The target is glutathione S-transferase from Mesangiospermae, the main group of flowering plants; the sequence shown may be a single domain of it.

Target: MAEQEVKLLVKWCSPFAMRVEWALKLKGIRFQVVEQDTTKKSTLLLNSNPIYKKIPVLIHNEKPICESLVIVEYIDQTWKNATPILPLDPYEKAVARFWAKFVEEKNCHPVGLRHWDFQLEIGGKGPFVILL

Starting binder, a 94-residue minibinder: MSFIEKFIKEFSKELQKILDNIDPIFLNFVRQMFAFISYSKEKGISKELLEDMFESYIKHFKFYLKSSSDDDDDDYDDILKKLKKNMKKILKAL

Structure prediction before any mutation:
């Protein structure tokens, strides 16, 4: 296995950056945290995510991957020898992705949180649910 | 009979009491803590991994609270206090 360089561009105070940190830790992947200043976006950030210009950004062997849930799936697919984050069964994977979409659209909204108990009961099994 | 299920239900009720004052980003942090607690109960998970994940979570959450409160007495301090109290009960039961 050739050496791998894994850097995570983060801003402290971000549940989305934390989501990626947890995914890397679940896979046992060593990574460098590169703190970003929210008042002045670094050249590194702007070059790595020129469209949204947002953290988190995962840089793996010089290649940037953006958007926290996209990054989580990338991590899961790249390091398959470690415990899977998403379920392997296609149907269960589709269900997990459905709940990821629900969380991104509903749980950050007060209405979505009123169904919290229901989500925890039916949110599925395995590590992916904890990253949502 | 599920102790975890009953606890999650009760904590959700406390959360509902304060929903009208809660920032969606803060609610995201709270949800992630609930999910972390549920995951911590699963068999075969390293305590070292759980501690490492918790330290990362707490660092982000503390910075969020600091950046959103302007050093004043926002309602978030009371919410954090209640969450830490309930978290201590859960960790003690583990």
């Amino acid at each position: 296995m050739a050496e791998q360089e894994v850097k995570l561009l983060v801003k402290w105070c971000s549940p989305f950056a934390m989501r990626v940190e947890w995914a890397l830790k679940l896979k046992g992947i060593r990574f460098q945290v590169v703190e970003q200043d929210t008042t002045k976006k670094s050249t590194l950030l702007l070059n790595s995510n020129p469209i949204y210009k947002k953290i988190p950004v995962l840089i793996h062997n010089e290649k940037p991957i953006c958007e926290s849930l996209v990054i989580v799936e990338y991590i899961d697919q790249t390091w398959k020898n470690a415990t899977p984050i998403l379920p392997l069964d296609p149907y269960e994977k589709a269900v997990a992705r459905f709940w990821a979409k629900f969380v991104e659209e509903k749980n950050c909204h007060p209405v979505g949180l009123r169904h919290w108990d229901f989500q925890l009961e039916i949110g599925g099994k395995g590590p992916f649910v904890i990253l949502l | 009979m599920s102790f975890i299920e009953k606890f999650i239900k009760e904590f959700s009720k406390e959360l509902q009491k304060i929903l009208d004052n809660i920032d969606p980003i803060f609610l995201n942090f709270v949800r992630q803590m609930f999910a972390f607690i549920s995951y911590s109960k699963e068999k075969g998970i390293s305590k070292e991994l759980l501690e490492d994940m918790f330290e990362s979570y707490i660092k982000h959450f503390k910075f969020y609270l600091k950046s959103s409160s302007d050093d004043d007495d926002d309602d978030y301090d009371d919410i954090l206090k209640k969450l830490k109290k309930n978290m201590k009960k859960i960790l003690k039961a583990l």

Everything below, structures and outcomes alike, was computed, and no assay has tested whether any of these designs binds.

## Trial 1: positions 31 and 35

The starting design served as the first baseline. The edits were p.Arg31Met and p.Ala35Gly, both on the binder's second helix. Arg31 lay against target Trp116 and Leu132 and hydrogen-bonded to the backbone of Leu132, but it also sat near target Arg19, another positive charge. Ala35 touched target Ile130.

Regarding the target, the double variant was predicted to be a better binder than the baseline, and both edits were carried forward. Met31 kept the contact with Trp116, while Gly35 had almost no contact with Ile130. Losing the like-charge pair with Arg19 may have helped, though the two edits were not separated.

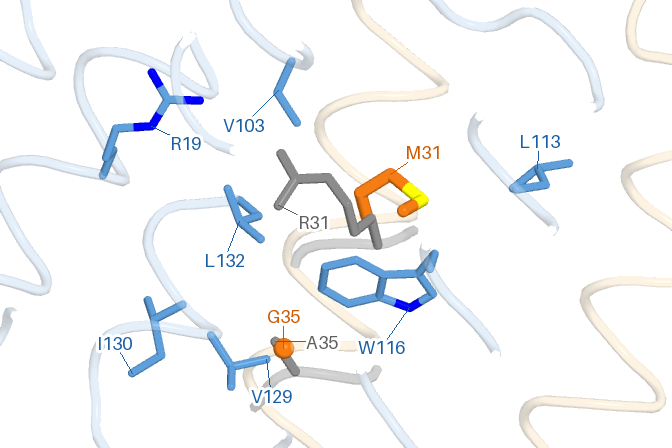
Close-up of p.Arg31Met and p.Ala35Gly, with the old side chains in gray, the new ones in orange and target residues Arg19, Val103, Leu113, Trp116, Val129, Ile130 and Leu132 in blue. These views use one predicted model apiece and draw its polar contacts as dashes; the text goes by what most predictions agree on, which may be fewer bonds.

## Trial 2: position 45

The single edit was p.Ile45Lys, in the loop between the binder's second and third helices. Ile45 had no lasting contact with the target.

What was modeled here appeared to impair binding to the target, so Ile45 stayed. Lys45 did find a partner, hydrogen-bonding to target Thr83 and resting against it. But the binder also shifted in its site. Asn28 lost its contact with target Pro15, and Gln32 lost its hydrogen bond to that residue's backbone, while Phe29 moved from target Cys13 to Met18. One new polar contact may not have repaid that rearrangement, although the contacts alone do not settle it.

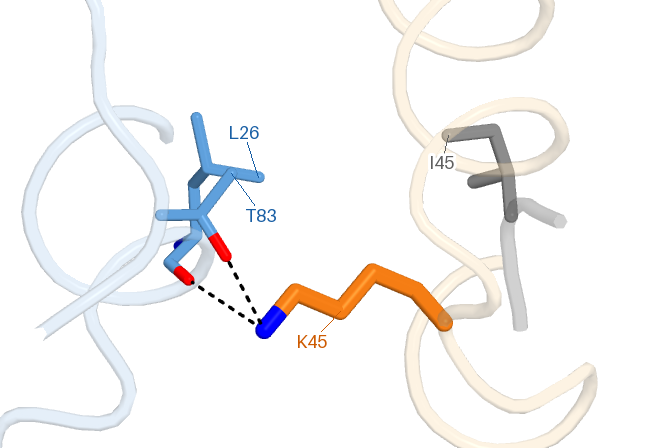
Close-up of p.Ile45Lys, with target residues Leu26 and Thr83 drawn.

## Trial 3: positions 19, 36 and 63

Three edits came together: p.Leu19Tyr on the first helix, p.Phe36Leu on the second and p.Phe63Gly on the third. Leu19 packed against target Pro110 and Leu113, Phe36 against target Trp22, and Phe63 against target Trp12 and Cys13.

With these edits, the interface with the target was predicted to become stronger, and all three joined the baseline. Tyr19 kept both of the old contacts, added Val111, and hydrogen-bonded to the backbone of Pro110, Val111 and Gly112. Leu36 still covered Trp22, whereas Gly63 gave up nearly all contact. Tyrosine's mix of ring and hydroxyl plausibly suits the region around Pro110, but the gain belongs to the set.

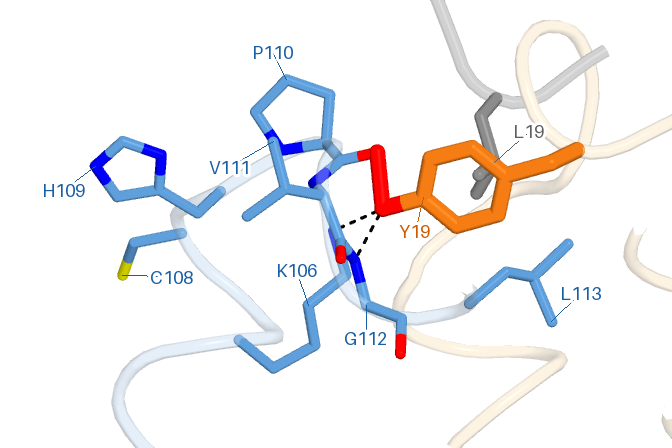
Close-up of p.Leu19Tyr, with target residues Lys106, Cys108, His109, Pro110, Val111, Gly112 and Leu113 drawn.

## Trial 4: positions 15 and 32

The edits were p.Leu15Phe on the first helix and p.Gln32Phe on the second. Leu15 touched target Leu113. Gln32 lay among target Pro15, Met18 and Trp22, with a hydrogen bond to the backbone of Pro15.

Regarding the target, this variant was predicted to be a far worse binder than the baseline, and neither edit was kept. The model could not place the binder reliably, so there are no new contacts to interpret. Two larger aromatic side chains may have been hard to fit, but which of them did the damage is unknown.

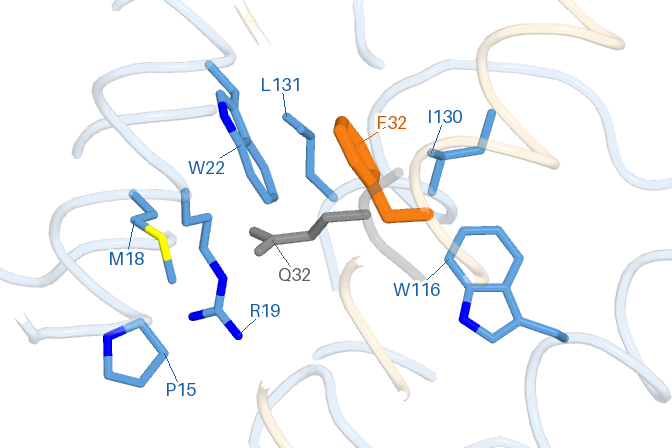
Close-up of p.Gln32Phe, with target residues Pro15, Met18, Arg19, Trp22, Trp116, Ile130 and Leu131 drawn.

## Trial 5: positions 12, 63 and 64

This trial combined p.Ser12Leu on the first helix with p.Gly63Tyr and p.Tyr64Ile on the third. Ser12 was only marginally in contact with target Trp116, Gly63 was similarly distant from target Trp12 and Cys13, and Tyr64 packed against Cys13.

What was modeled appeared to impair binding to the target, and the baseline stood. Locally the edits did make contact: Leu12 reached Trp116, Tyr63 covered Trp12 and Cys13, and Ile64 held on to Cys13. Elsewhere, Tyr19 lost its packing on target Pro110 and Leu113. Added bulk at one end may have cost contact at the other, but the edits cannot be told apart.

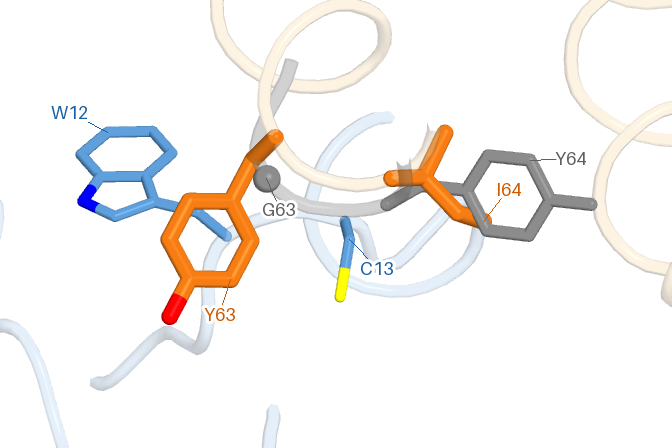
Close-up of p.Gly63Tyr and p.Tyr64Ile, with target residues Trp12 and Cys13 drawn.

## Trial 6: positions 28, 35 and 45

The edits were p.Asn28Met and p.Gly35Ala on the second helix, and p.Ile45Leu in the loop after it. Asn28 touched target Pro15, Gly35 came only loosely near Phe128 and Ile130, and Ile45 now packed against target Leu26.

Under these three edits, the interface was predicted to become neither stronger nor weaker, and none was adopted. Met28 spread over Pro15, Phe16 and Cys108, and Ala35 regained Ile130. Against that, Leu45 mostly lost Leu26, and Tyr19 lost Leu113. Gains and losses may simply have cancelled.

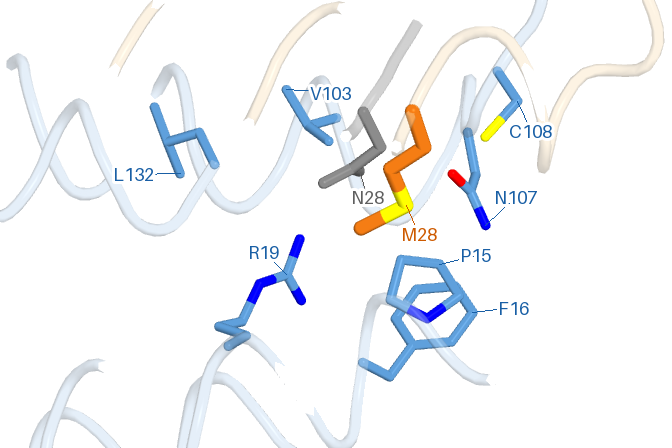
Close-up of p.Asn28Met, with target residues Pro15, Phe16, Arg19, Val103, Asn107, Cys108 and Leu132 drawn.

## Trial 7: positions 49 and 52

Both edits, p.Leu49Ala and p.Asp52Glu, were on the third helix. Leu49 packed against target Lys25 and Leu26, and Asp52 formed a salt bridge with Lys25.

Regarding the target, the pair was predicted to be a worse binder than the baseline, so Leu49 and Asp52 remained. Glu52 preserved the salt bridge, as its matching charge would allow. Ala49 lost Leu26 and nearly all of Lys25, and Tyr19 again let go of Pro110 and Leu113. The smaller nonpolar surface at position 49 is a likely contributor, though not one that was isolated.

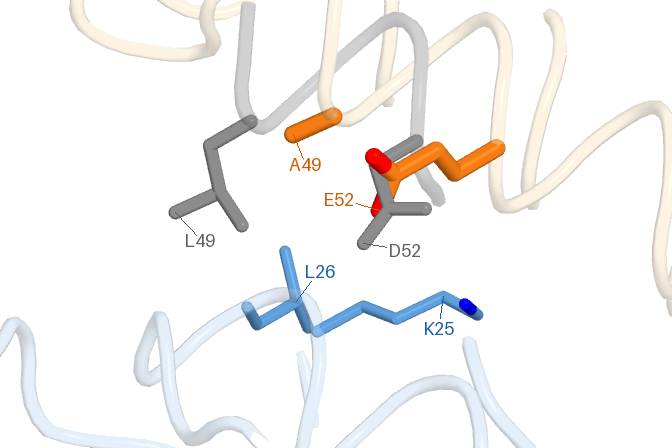
Close-up of p.Asp52Glu and p.Leu49Ala, with target residues Lys25 and Leu26 drawn.

## Trial 8: position 56

Here p.Ser56Thr was tried alone, on the third helix. Ser56 hydrogen-bonded to target Glu21.

The edit appeared, in the model, to enhance binding to the target, and Thr56 entered the baseline. It gave up the hydrogen bond but packed against both Glu21 and Trp22. The additional methyl group probably helps by covering part of Trp22. Away from the edit, Ile8 gained contact with target Trp116, and His60 gained a hydrogen bond to the backbone of Cys13.

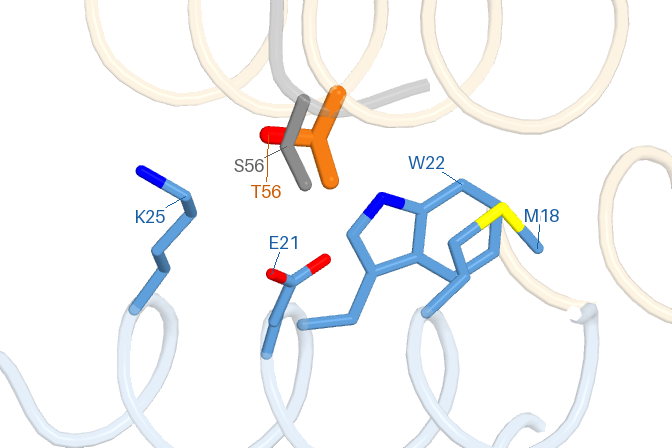
Close-up of p.Ser56Thr, with target residues Met18, Glu21, Trp22 and Lys25 drawn.

## Trial 9: positions 34 and 57

The edits were p.Phe34Arg on the second helix and p.Tyr57Val on the third. Phe34 packed against target Trp116, and Tyr57 against target Met18 and Trp22.

With both in place, the interface was predicted to become much weaker, and the baseline was left alone. Val57 still touched Met18 and Trp22, but Arg34 lost most of its contact with Trp116. The binder also shifted, with Ile8 leaving Trp116, Ile25 leaving Phe16 and Phe29 leaving Pro15. Replacing a greasy ring with a charged side chain at position 34 is a reasonable suspect, but the smaller side chain at 57 cannot be cleared.

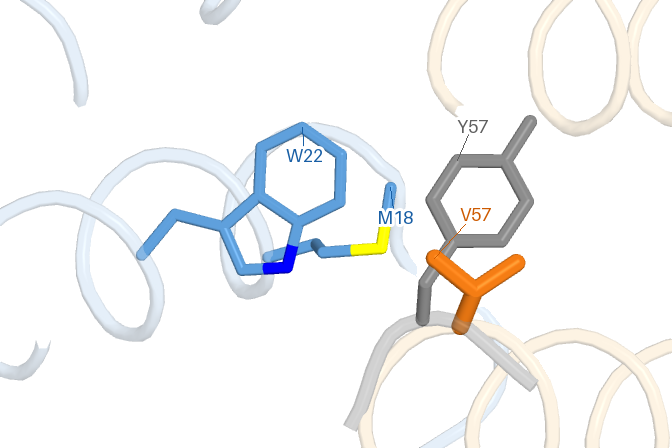
Close-up of p.Tyr57Val, with target residues Met18 and Trp22 drawn.

## Trial 10: position 32

This trial returned to position 32 with a single edit, p.Gln32Met. Gln32 packed against target Met18 and Trp22 and hydrogen-bonded to the backbone of Pro15.

Regarding the target, the variant was predicted to be as good a binder as the baseline, and it was not carried forward. Met32 lost the hydrogen bond but touched Pro15, Met18, Arg19 and Trp22. Wider nonpolar contact seems to have made up for the missing polar one.

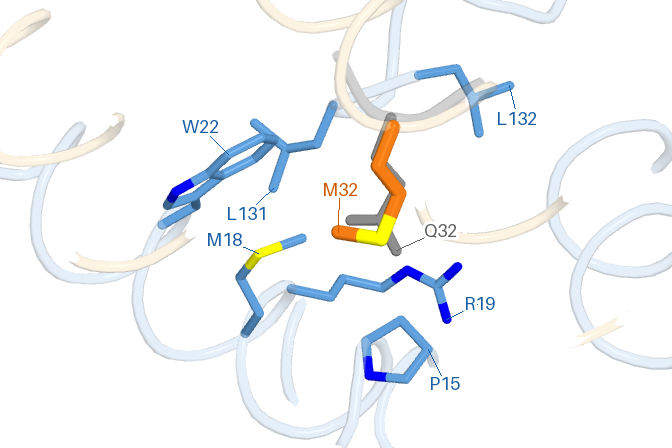
Close-up of p.Gln32Met, with target residues Pro15, Met18, Arg19, Trp22, Leu131 and Leu132 drawn.

## Trial 11: positions 29, 38 and 67

Three edits were combined: p.Phe29Ala and p.Ser38Lys on the second helix, and p.Ser67Glu on the third. Phe29 packed against target Pro15 and Met18, Ser38 had no lasting contact, and Ser67 was just within reach of target Cys13.

The modeled combination appeared to impair binding to the target, and none of it was kept. Glu67 formed a salt bridge with target Lys11, yet Ala29 touched nothing and Lys38 hardly met Leu120. The binder shifted, and Ile25, Asn28 and Gln32 all lost contacts around Pro15 and Phe16. Losing the Phe29 ring may have outweighed the new salt bridge, but the trial does not prove it.

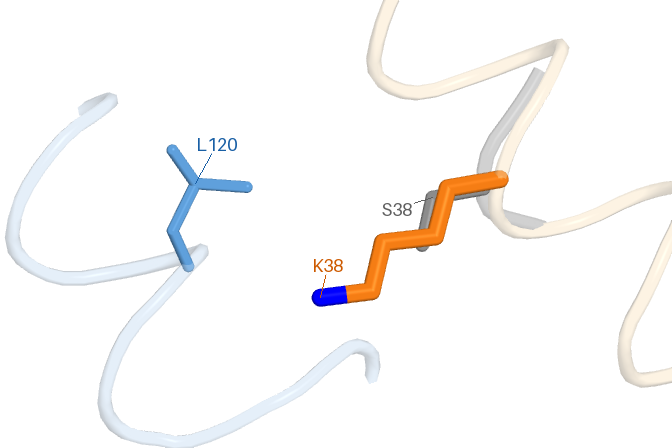
Close-up of p.Ser38Lys, with the old binder laid onto the new pose and target residue Leu120 drawn.

## Trial 12: positions 32, 53 and 60

The edit p.Gln32Met came back, now with p.Met53Leu and p.His60Tyr on the third helix. Gln32 had the contacts described in Trial 10. Met53 packed against target Trp22, Lys25 and Leu26, and its backbone hydrogen-bonded to Trp22. His60 touched target Trp12, Met18 and Glu21, with hydrogen bonds to Glu21 and to the backbone of Lys11, Cys13 and Ser14.

Under these edits, the interface was predicted to become stronger, and all three were carried forward. Met32 packed against Pro15, Phe16, Met18, Arg19 and Trp22. Leu53 kept every contact of its predecessor. Tyr60 lost the backbone hydrogen bonds but kept the one to Glu21 and added packing on Ala17. Since p.Gln32Met alone had made no difference, the gain probably depends on position 53, position 60 or the combination.

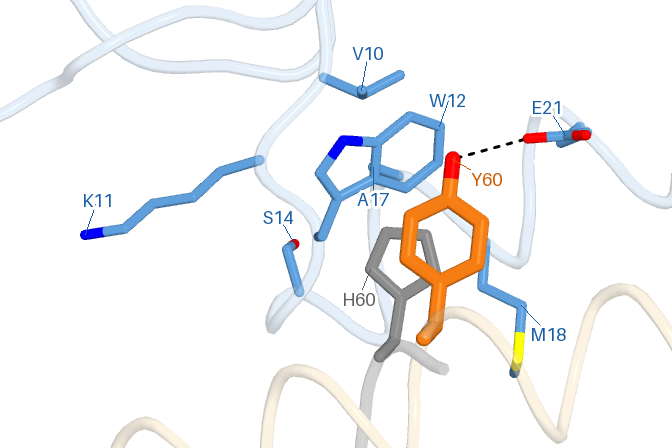
Close-up of p.His60Tyr, with target residues Val10, Lys11, Trp12, Ser14, Ala17, Met18 and Glu21 drawn.

## Trial 13: position 26

The lone edit was p.Phe26Trp, on the second helix. Phe26 had no lasting contact with the target.

Regarding the target, the variant was predicted to be as good a binder as the baseline, and Phe26 stayed. Trp26 made no lasting contact either, which fits the absence of any change.

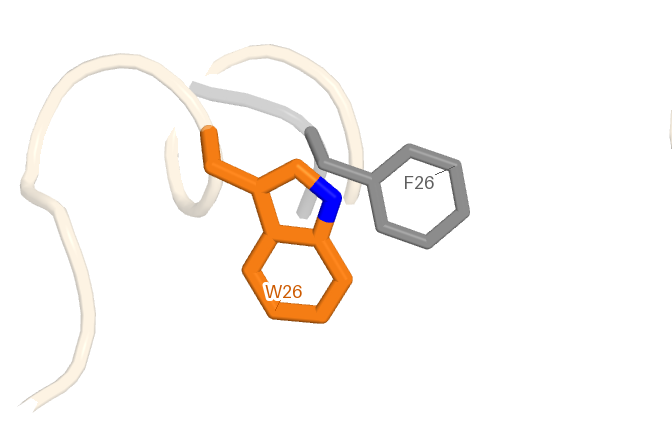
Close-up of p.Phe26Trp, where no target residue is close enough to be drawn.

## Trial 14: positions 16 and 56

The edits were p.Gln16Arg on the first helix and p.Thr56Ile on the third. Gln16 lay at the fringe of target Leu113, Arg114 and Asp117. Thr56 packed against Glu21 and Trp22 and now hydrogen-bonded to Lys25.

This pair appeared, in the model, to leave binding to the target unaffected, and neither edit was adopted. Arg16 formed a salt bridge with Asp117, and Ile56 packed against Glu21, Trp22 and Lys25 without the hydrogen bond. Meanwhile Asp52 lost its salt bridge with Lys25. One charge pair gained and another lost may account for the even result.

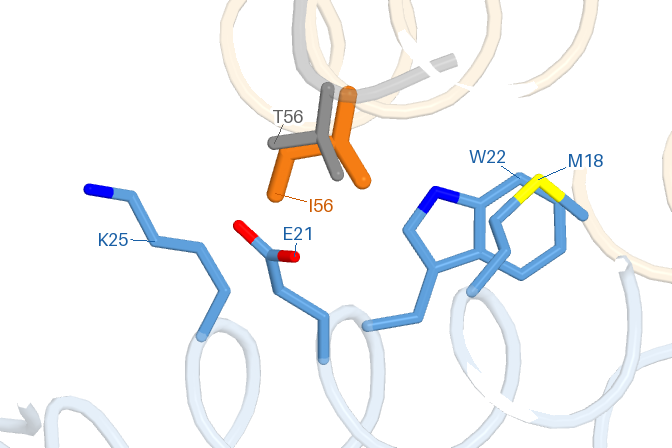
Close-up of p.Thr56Ile, with target residues Met18, Glu21, Trp22 and Lys25 drawn.

## Trial 15: positions 32, 49 and 53

This trial joined p.Met32Tyr on the second helix with p.Leu49Phe and p.Leu53Val on the third. Met32 packed against Pro15, Phe16, Met18, Arg19 and Trp22; Leu49 against Leu26; and Leu53 against Trp22, Lys25 and Leu26.

With all three, the interface was predicted to become much weaker, and the baseline held. Tyr32 kept Trp22 but otherwise turned to target Ile130, Leu131 and Leu132. Phe49 touched Lys25 and Leu26, while Val53 kept only Trp22. The binder shifted, and Tyr19 lost its contacts with His109, Pro110 and Leu113. A larger, more rigid ring at 32 and a shorter side chain at 53 may both have contributed.

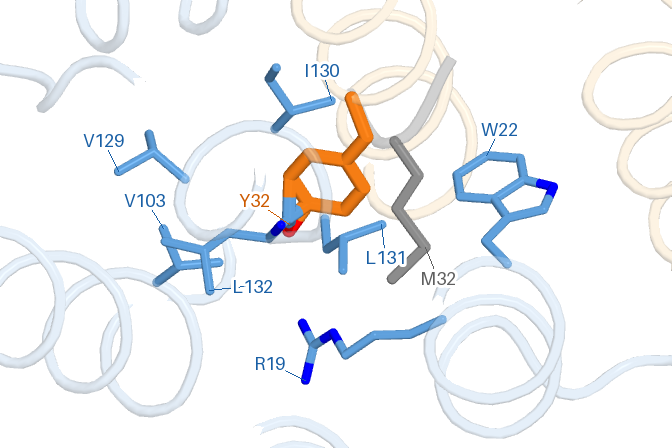
Close-up of p.Met32Tyr, with target residues Arg19, Trp22, Val103, Val129, Ile130, Leu131 and Leu132 drawn.

## Trial 16: positions 32, 35 and 43

All three edits were on the second helix: p.Met32Leu, p.Gly35Trp and p.Lys43Tyr. Met32 had the same broad contacts as before, Gly35 only grazed Phe128 and Leu131, and Lys43 packed against target Thr83.

Regarding the target, the triple variant was predicted to be a worse binder than the baseline, so its edits were dropped. Trp35 packed against Trp116, Gly123, Pro127 and Ile130. Leu32 kept Trp22 but lost Pro15, Phe16, Met18 and Arg19, and Tyr43 lost Thr83. The binder shifted, and Asn28 and Phe29 came away from Pro15. The bulk of Trp35 may have forced that move, though the trial cannot show it.

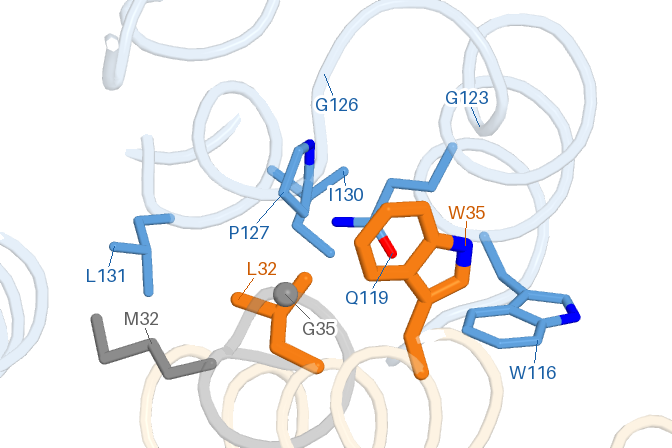
Close-up of p.Met32Leu and p.Gly35Trp, with target residues Trp116, Gln119, Gly123, Gly126, Pro127, Ile130 and Leu131 drawn.

## What this target wants from a binder

The best design overall was the baseline set in Trial 12, predicted to bind far better than the starting one.

Final binder: MSFIEKFIKEFSKELQKIYDNIDPIFLNFVMMMFGLISYSKEKGISKELLEDLFETYIKYFKGYLKSSSDDDDDDYDDILKKLKKNMKKILKAL

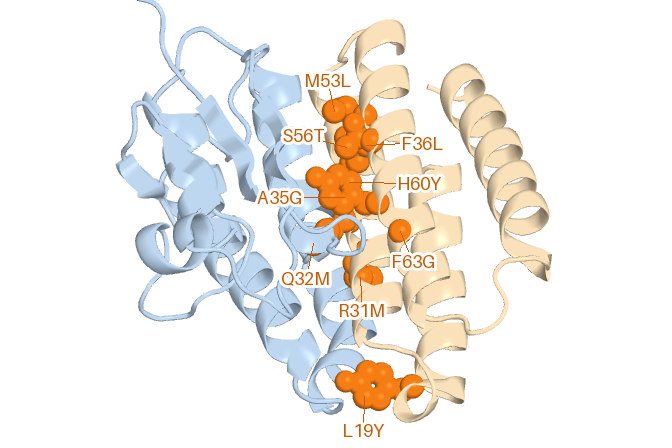
The whole final complex, with the target in pale blue, the binder in pale orange and the side chains that differ from the start shown as orange spheres.

The predictions favor a binder that covers the target's Pro15 to Leu26 stretch with nonpolar side chains and places a few polar groups at its edges. In the final model, Met32, Leu36, Leu53 and Tyr57 surround Trp22, while Ile25, Asn28 and Phe29 sit against Pro15 and its neighbors. Position 32 accepted glutamine or methionine equally well when tested alone. Both variants with an aromatic residue there did far worse, always alongside other edits, so large rings are best avoided.

At position 56, threonine was favored over serine, the clearest single-edit gain; isoleucine, tested with another edit, broke even. Position 52 calls for a negative charge facing target Lys25. Position 49 seems to need more nonpolar bulk than alanine offers. Tyrosine at 60 can pack on Trp12 and still hydrogen-bond to Glu21.

On the far side, Tyr19 is a promising match for His109, Pro110 and Leu113, and it lost contacts there in several of the weaker variants. Met31 suits Trp116 and Phe128 without placing a positive charge near Arg19. Position 34 probably wants a nonpolar ring rather than arginine.

Small residues at 35 look safe, whereas tryptophan there came with a shifted pose. Finally, a new contact is not enough by itself: lysine at 45 gained a hydrogen bond, yet the predicted binding weakened. The predictions favor edits that add contact while leaving the rest of the interface in place.